Biochemist: The target is arsenate reductase from Pseudomonadota: MSQKVRVYHNPGCSKCRLTMEILDDKGVDTSVIEYLNTPPNHDELNEMLDLLGVEPREIMRKHEAPYRENGLDDPGLSREQLIQAMIEHPILMERPIIINGNKATIGRPPEKVLDIL

The starting minibinder is: SRRATIRFLDYHRDDVHDLYHDTMDLADEMQEKPPTRAALRKAKIAFRIARVLRFLLNLVRGNPKFKRLIELVERAYTAAGELIVDIRRRLAQ

The predicted pose of the binder on its target:
């Protein structure tokens, strides 16, 4: 019966900080993952994408240098290749991503986190 | 002071990345969609923020810690400025 809400977080990002304030105000117990230090693995990214209902590029920051440098706009790249690129270059990940059980959202704006509590 | 500027830039490091990313996304959008007054306002806000950040980063220009941020802000500044000119021209047509 784990009820911890998982937050993929970057403390340098104001939207991440505001999302955490909303969760704290609601008394939500959270598990914070600083994904730039501890990148998600393949299973975690697959779970994220499935719960969000999106393809990998929908959570990728395509104007970060690794996106261009690794040719990630190539339509021939597979889902698994794009996931691997996010593992190798976690700066590519959009944030914050919040997972509550079988529901997920991107906290942009931060108030979207309320939709999955 | 220089130390206060360093602390500010470190605290907002990822927000500078967001400024760049959002500005470039707006540029991509303007390639595909007709311009709006809202898009012009976004470009003006981005330009003003980039201008302030350019000033702050110039105060710490010799510090290699901020080399990447300087690059991003310069690109955002240029892109936002070009967006303002382009959107104004297209709205006037």
């Amino acid at each position: 019966m784990s009820q911890k809400v998982r937050v993929y977080h970057n403390p340098g990002c104001s939207k991440c900080r505001l999302t955490m304030e909303i969760l704290d105000d609601k008394g939500v117990d959270t598990s914070v993952i600083e994904y730039l230090n501890t990148p998600p693995n393949h299973d975690e990214l697959n779970e994220m994408l499935d719960l969000l209902g999106v393809e990998p590029r929908e959570i990728m920051r395509k104007h970060e240098a690794p996106y261009r440098e690794n040719g990630l706009d190539d339509p021939g790249l597979s889902r698994e290749q794009l996931i691997q690129a996010m593992i190798e270059h976690p700066i590519l990940m959009e944030r914050p991503i919040i997972i509550n059980g079988n529901k997920a959202t991107i906290g942009r704006p931060p108030e979207k986190v309320l939709d999955i509590l | 002071s220089r130390r206060a500027t360093i602390r500010f830039l470190d605290y907002h490091r990822d927000d500078v990345h967001d400024l760049y990313h959002d500005t470039m996304d707006l540029a991509d959008e303007m390639q595909e969609k007709p311009p709006t007054r809202a898009a012009l306002r976004k470009a003006k806000i981005a330009f003003r923020i980039a201008r302030v950040l350019r000033f702050l980063l110039n105060l710490v220009r010799g510090n290699p810690k901020f080399k990447r941020l300087i690059e991003l802000v310069e690109r955002a500044y240029t892109a936002a400025g070009e967006l303002i000119v382009d959107i104004r021209r297209r709205l006037a047509q």

Structural biologist: Every structure and outcome here is a computed prediction, with no experimental check.

Biochemist: The starting design is our reference. In its first helix, D15 hydrogen-bonds to target S14 and forms a salt bridge with target R17. Does D15Y retain, exceed or fall short of the reference's binding?

Structural biologist: It is predicted to fall short, with no reliable placement on the target. Tyrosine probably cannot replace a compact carboxylate that serves both serine and arginine.

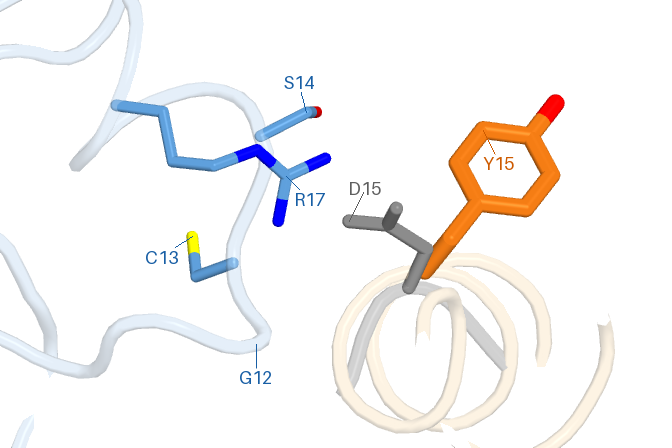
D15Y laid onto the reference pose near target S14 and R17, with the old side chain gray, the new one orange and target residues blue. Each close-up shows one of several predicted models, with close polar atoms joined by dashes; a bond that most other predictions lack is treated as absent in the text.

Biochemist: Binder H21 rests against target R61 and H63, and binder M24 against H63. Do H21W and M24H together strengthen or weaken the complex?

Structural biologist: They weaken the modelled complex and leave its arrangement uncertain. Tryptophan may be too bulky, but this mutant cannot separate the substitutions.

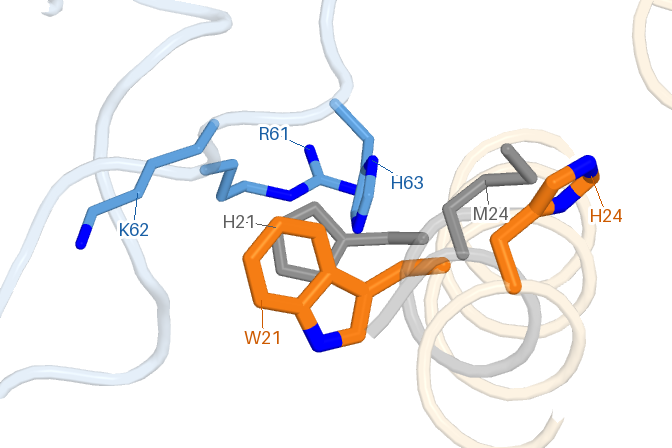
H21W and M24H beside target R61, K62 and H63.

Biochemist: Binder D14 hydrogen-bonds to target N10 and pairs with R95, while binder D18 forms salt bridges with target R61, R95 and R108. Is the mutant with D14N and D18N predicted to be the better binder?

Structural biologist: No, it is predicted worse, with no dependable pose. Removing negative charge beside clustered arginines is a plausible cause, though either substitution could be responsible.

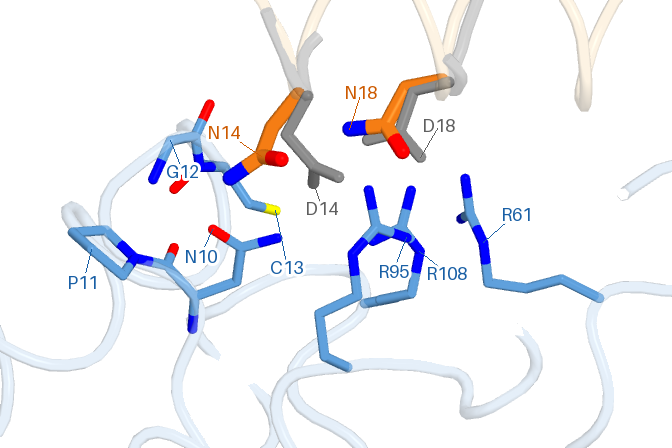
D14N and D18N laid onto the reference pose near target N10, R61, R95 and R108.

Biochemist: Binder Y11 lies against target R17 and hydrogen-bonds to it. Does Y11Q, combined with D18Q at the arginine cluster, improve recognition?

Structural biologist: No, predicted recognition worsens, and the new contacts are unclear. I suspect the loss of D18's charge, although Y11Q may contribute.

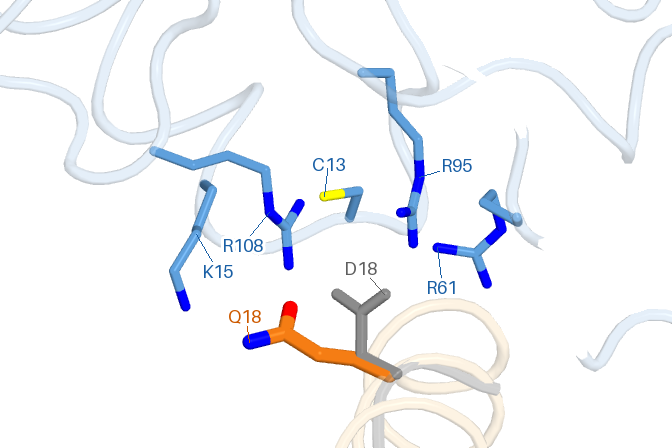
D18Q laid onto the reference pose near target R61, R95 and R108.

Biochemist: Next, D14N, facing target N10 and R95, comes with R75P in the binder's third helix, where the arginine has no lasting target contact. Is binding left intact?

Structural biologist: No, predicted binding is impaired, and no convincing pose emerges. Asparagine may weaken the pairing with R95, proline may disrupt its helix, or both.

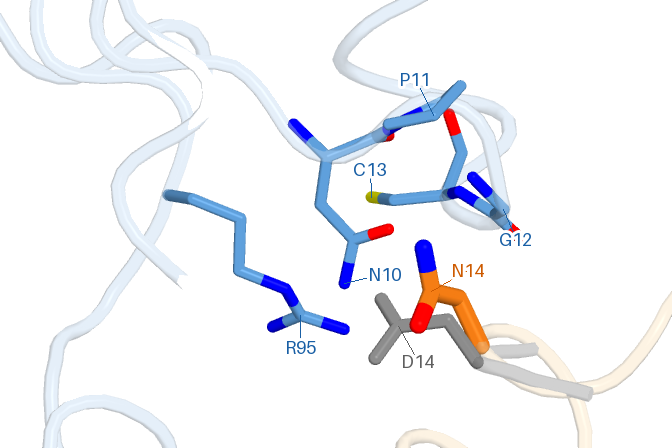
D14N laid onto the reference pose near target N10, G12, C13 and R95.

Biochemist: Y11F removes the hydroxyl from the binder ring touching target R17. Does it retain, exceed or fall short of the reference's binding?

Structural biologist: It retains it in the prediction, so the reference stays. Phenylalanine still leans on R17 without the hydrogen bond, suggesting that bond adds little.

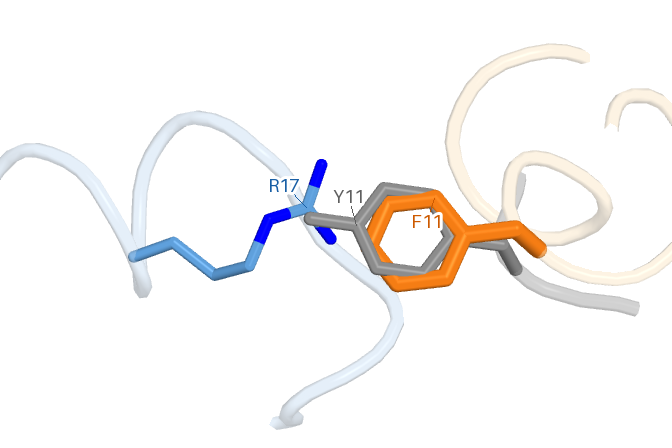
Y11F beside target R17.

Biochemist: Does H21L, replacing the binder histidine against target R61 and H63, strengthen or weaken the complex?

Structural biologist: It is predicted to weaken it, and the binder cannot be placed with confidence. This polar patch may need a hydrogen-bonding partner, which leucine cannot be.

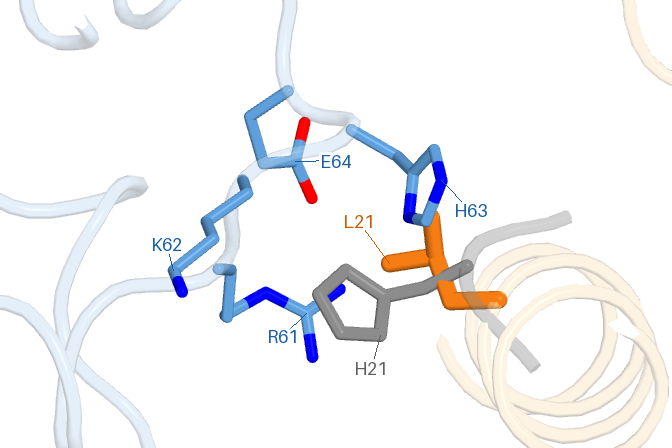
H21L beside target R61, K62, H63 and E64.

Biochemist: Y11W puts a larger ring where the binder's tyrosine meets target R17. Is this mutant predicted to bind better?

Structural biologist: No, it is predicted comparable and is not kept. Tryptophan lies against R17, with a backbone hydrogen bond to it. Elsewhere, binder D14 loses its hydrogen bond to N10, D15 its salt bridge to R17, and H21 its contact with R61, so gains and losses may cancel.

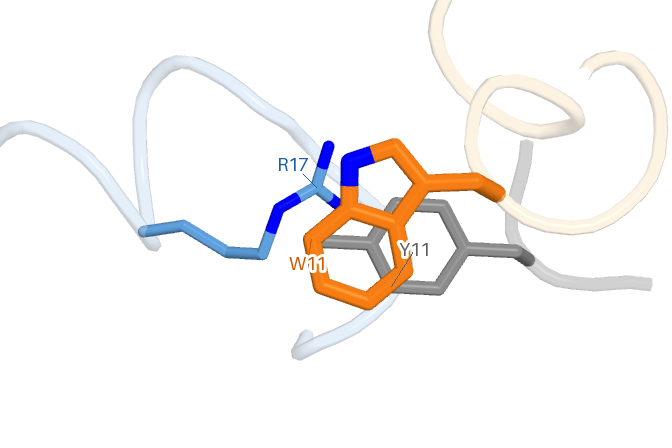
Y11W beside target R17.

Biochemist: Neither R13 in the binder's first helix nor R75 in its third touches the target steadily. Do R13Q and R75N improve recognition?

Structural biologist: Yes, predicted recognition improves greatly, and this becomes the reference. Q13 only grazes target G12, and N75 makes no steady contact. Binder D14 and D15 gain backbone hydrogen bonds with G12, and target R61 switches its salt bridge from D18 to D14. The substituted residues' own contacts don't explain the gain. Less positive charge may suit this arginine-rich site, but neither substitution can be credited alone.

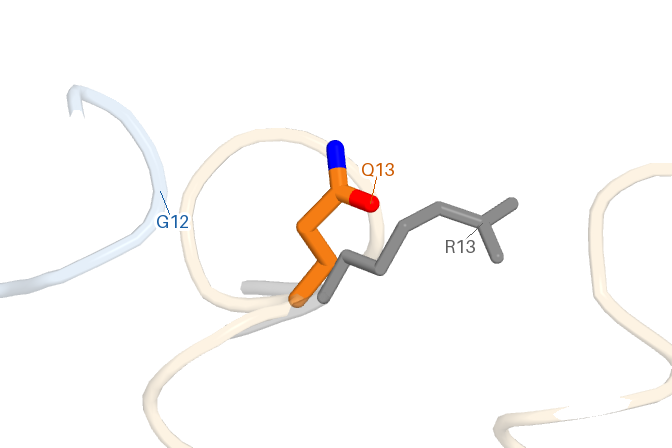
R13Q beside target G12.

Biochemist: Binder D14 now pairs with target R61 and R95 and touches N10, G12 and C13. Does D14Y leave binding intact?

Structural biologist: Yes, and predicted binding improves, so Y14 joins the reference. Tyrosine still touches N10, G12 and C13, keeps the backbone hydrogen bonds with G12 and R95, and reaches target L36 and I91. Binder D18 regains R61, while D15 loses its bond to G12. The added hydrophobic packing probably outweighs the loss of D14's salt bridges and its hydrogen bond to N10.

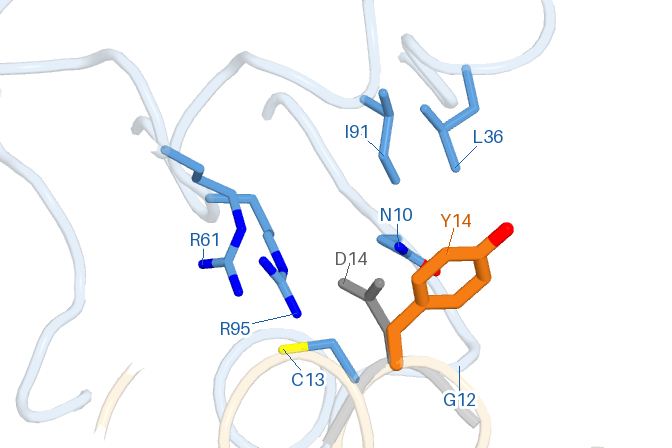
D14Y among target N10, G12, C13, L36, R61, I91 and R95.

Biochemist: In this reference, binder H21 touches target R61 and H63 and also hydrogen-bonds to E64. Does H21Y retain, exceed or fall short of its binding?

Structural biologist: It falls short in the prediction. Tyrosine keeps R61 and H63 but loses E64. Binder D25 also loses its hydrogen bond to H63, although binder H17 gains contact with target I91. The longer ring seems poorly suited to these polar interactions.

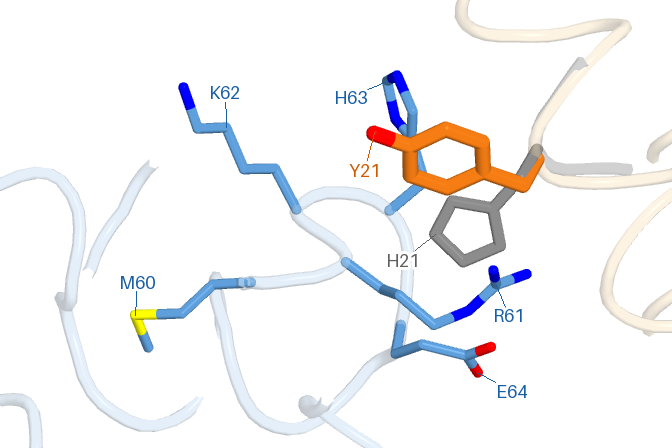
H21Y beside target R61, H63 and E64.

Biochemist: Binder M24 rests on target H63. Does M24H alone strengthen or weaken the complex?

Structural biologist: It is predicted to do neither, so methionine stays. Histidine rests on H63 too. That hints that H21W was the trouble in the earlier pair, though the reference has since changed.

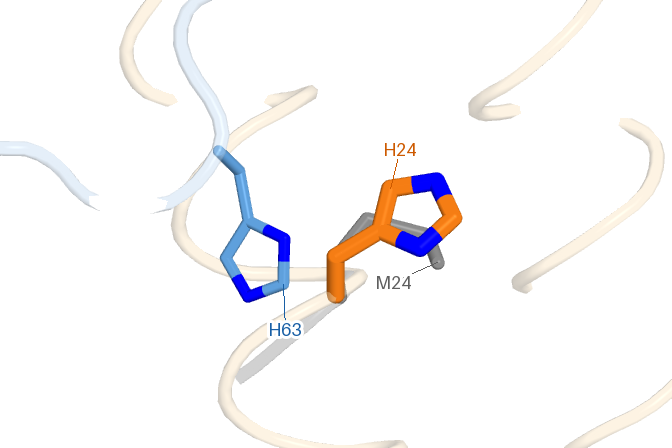
M24H beside target H63.

Biochemist: Binder Y20 also lies against target H63, next to H21 with its bonds to E64. Is the mutant with Y20S and H21Q predicted to be the better binder?

Structural biologist: No, it is predicted far worse, without a trustworthy pose. Serine gives up the ring's packing surface, and glutamine may misplace its amide, but their shares are unknown.

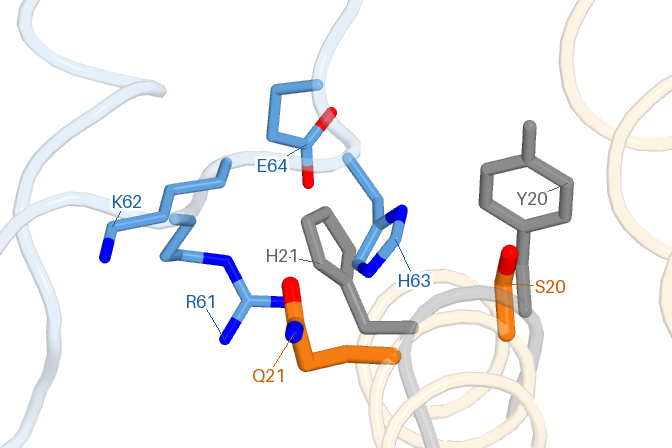
Y20S and H21Q beside target R61, H63 and E64.

Biochemist: Does H21N alone, where the histidine meets target R61, H63 and E64, improve recognition?

Structural biologist: Yes, modelled recognition improves, and N21 is carried forward. Asparagine gives up R61, but touches H63, hydrogen-bonds to its backbone and keeps a hydrogen bond to E64. A short, neutral amide appears to fit this loop well.

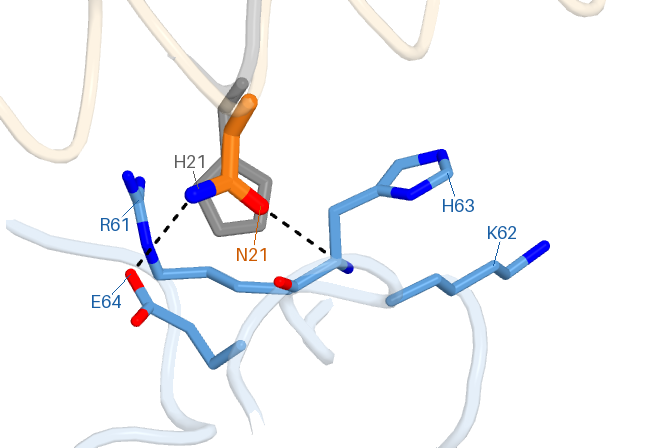
H21N beside target R61, H63 and E64.

Biochemist: N21D puts a charge on that residue bonded to H63 and E64, and D25Y replaces a binder aspartate that now only brushes H63. Do they leave binding intact?

Structural biologist: No, they impair predicted binding. D21 merely skims target R61 and H63, without the hydrogen bonds, and Y25 hardly reaches H63. Aspartate lacks the amide's donor and may be repelled by E64, though D25Y could also matter.

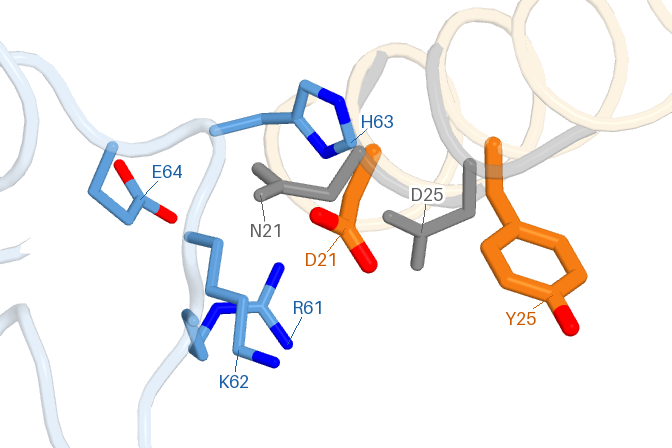
N21D and D25Y beside target R61, H63 and E64.

Biochemist: Binder Y11 now holds target R17 through packing and both side-chain and backbone hydrogen bonds. Does Y11I retain, exceed or fall short of the reference's binding?

Structural biologist: It is expected to retain it, and tyrosine stays. Only the backbone hydrogen bond survives, suggesting that the ring is dispensable.

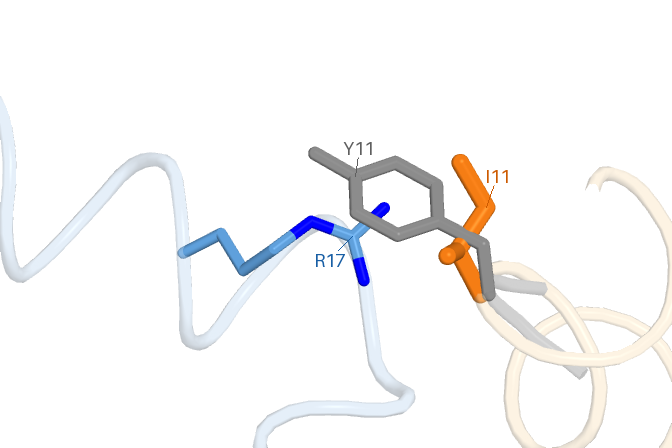
Y11I beside target R17.

Biochemist: Farther along the first helix, binder D28 hydrogen-bonds to target H63. Does D28L strengthen or weaken the complex?

Structural biologist: It does neither in the prediction, leaving the reference unchanged. Leucine makes only glancing contact with H63, so the lost bond, at the interface's edge, is probably worth little.

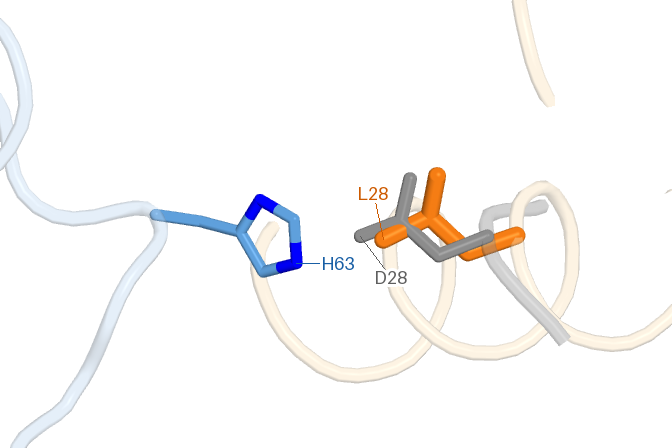
D28L beside target H63.

Biochemist: Binder H17 sits against target E64 and hydrogen-bonds to it. Is the H17Y mutant predicted to be the better binder?

Structural biologist: No, it is predicted far worse, and its placement is unresolved. Tyrosine may be too long to preserve that bond and may crowd the middle of the interface.

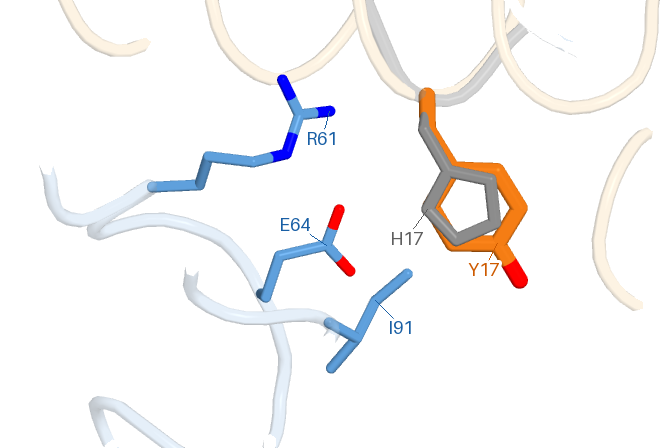
H17Y beside target R61, E64 and I91.

Biochemist: Which design is best overall?

Structural biologist: The one carrying R13Q, D14Y, H21N and R75N, which has a confidently modelled interface and is predicted to bind far better than the start: SRRATIRFLDYHQYDVHDLYNDTMDLADEMQEKPPTRAALRKAKIAFRIARVLRFLLNLVRGNPKFKRLIELVENAYTAAGELIVDIRRRLAQ

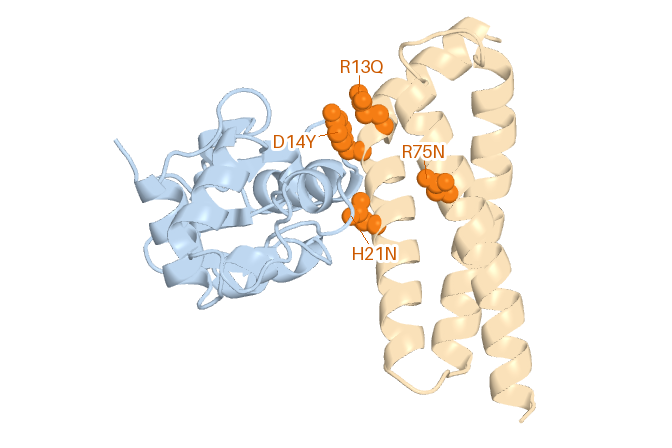
The final complex, with the target pale blue, the binder pale orange and side chains that differ from the start as orange spheres.

Biochemist: What does this target want from a binder?

Structural biologist: The predictions favor an interface carried by the binder's first helix. Aspartate at 15 meets target S14 and R17, and aspartate at 18 meets R61, R95 and R108, although 18 is only ever substituted alongside another position. Tyrosine at 14 reaches the target's hydrophobic L36 and I91. Histidine at 17 and asparagine at 21 supply compact hydrogen-bonding groups for the target's H63 and E64 loop, with the ring at 20 probably helping. Binder positions 11, 24 and 28 tolerate the single substitutions tried.

The predictions also favor replacing the binder's arginines at 13 and 75 together with neutral amides. They argue against tyrosine at 15 or 17, bulky or hydrophobic side chains at 21 and, less certainly, an acid at 21, a neutral residue at 18 or proline in the third helix.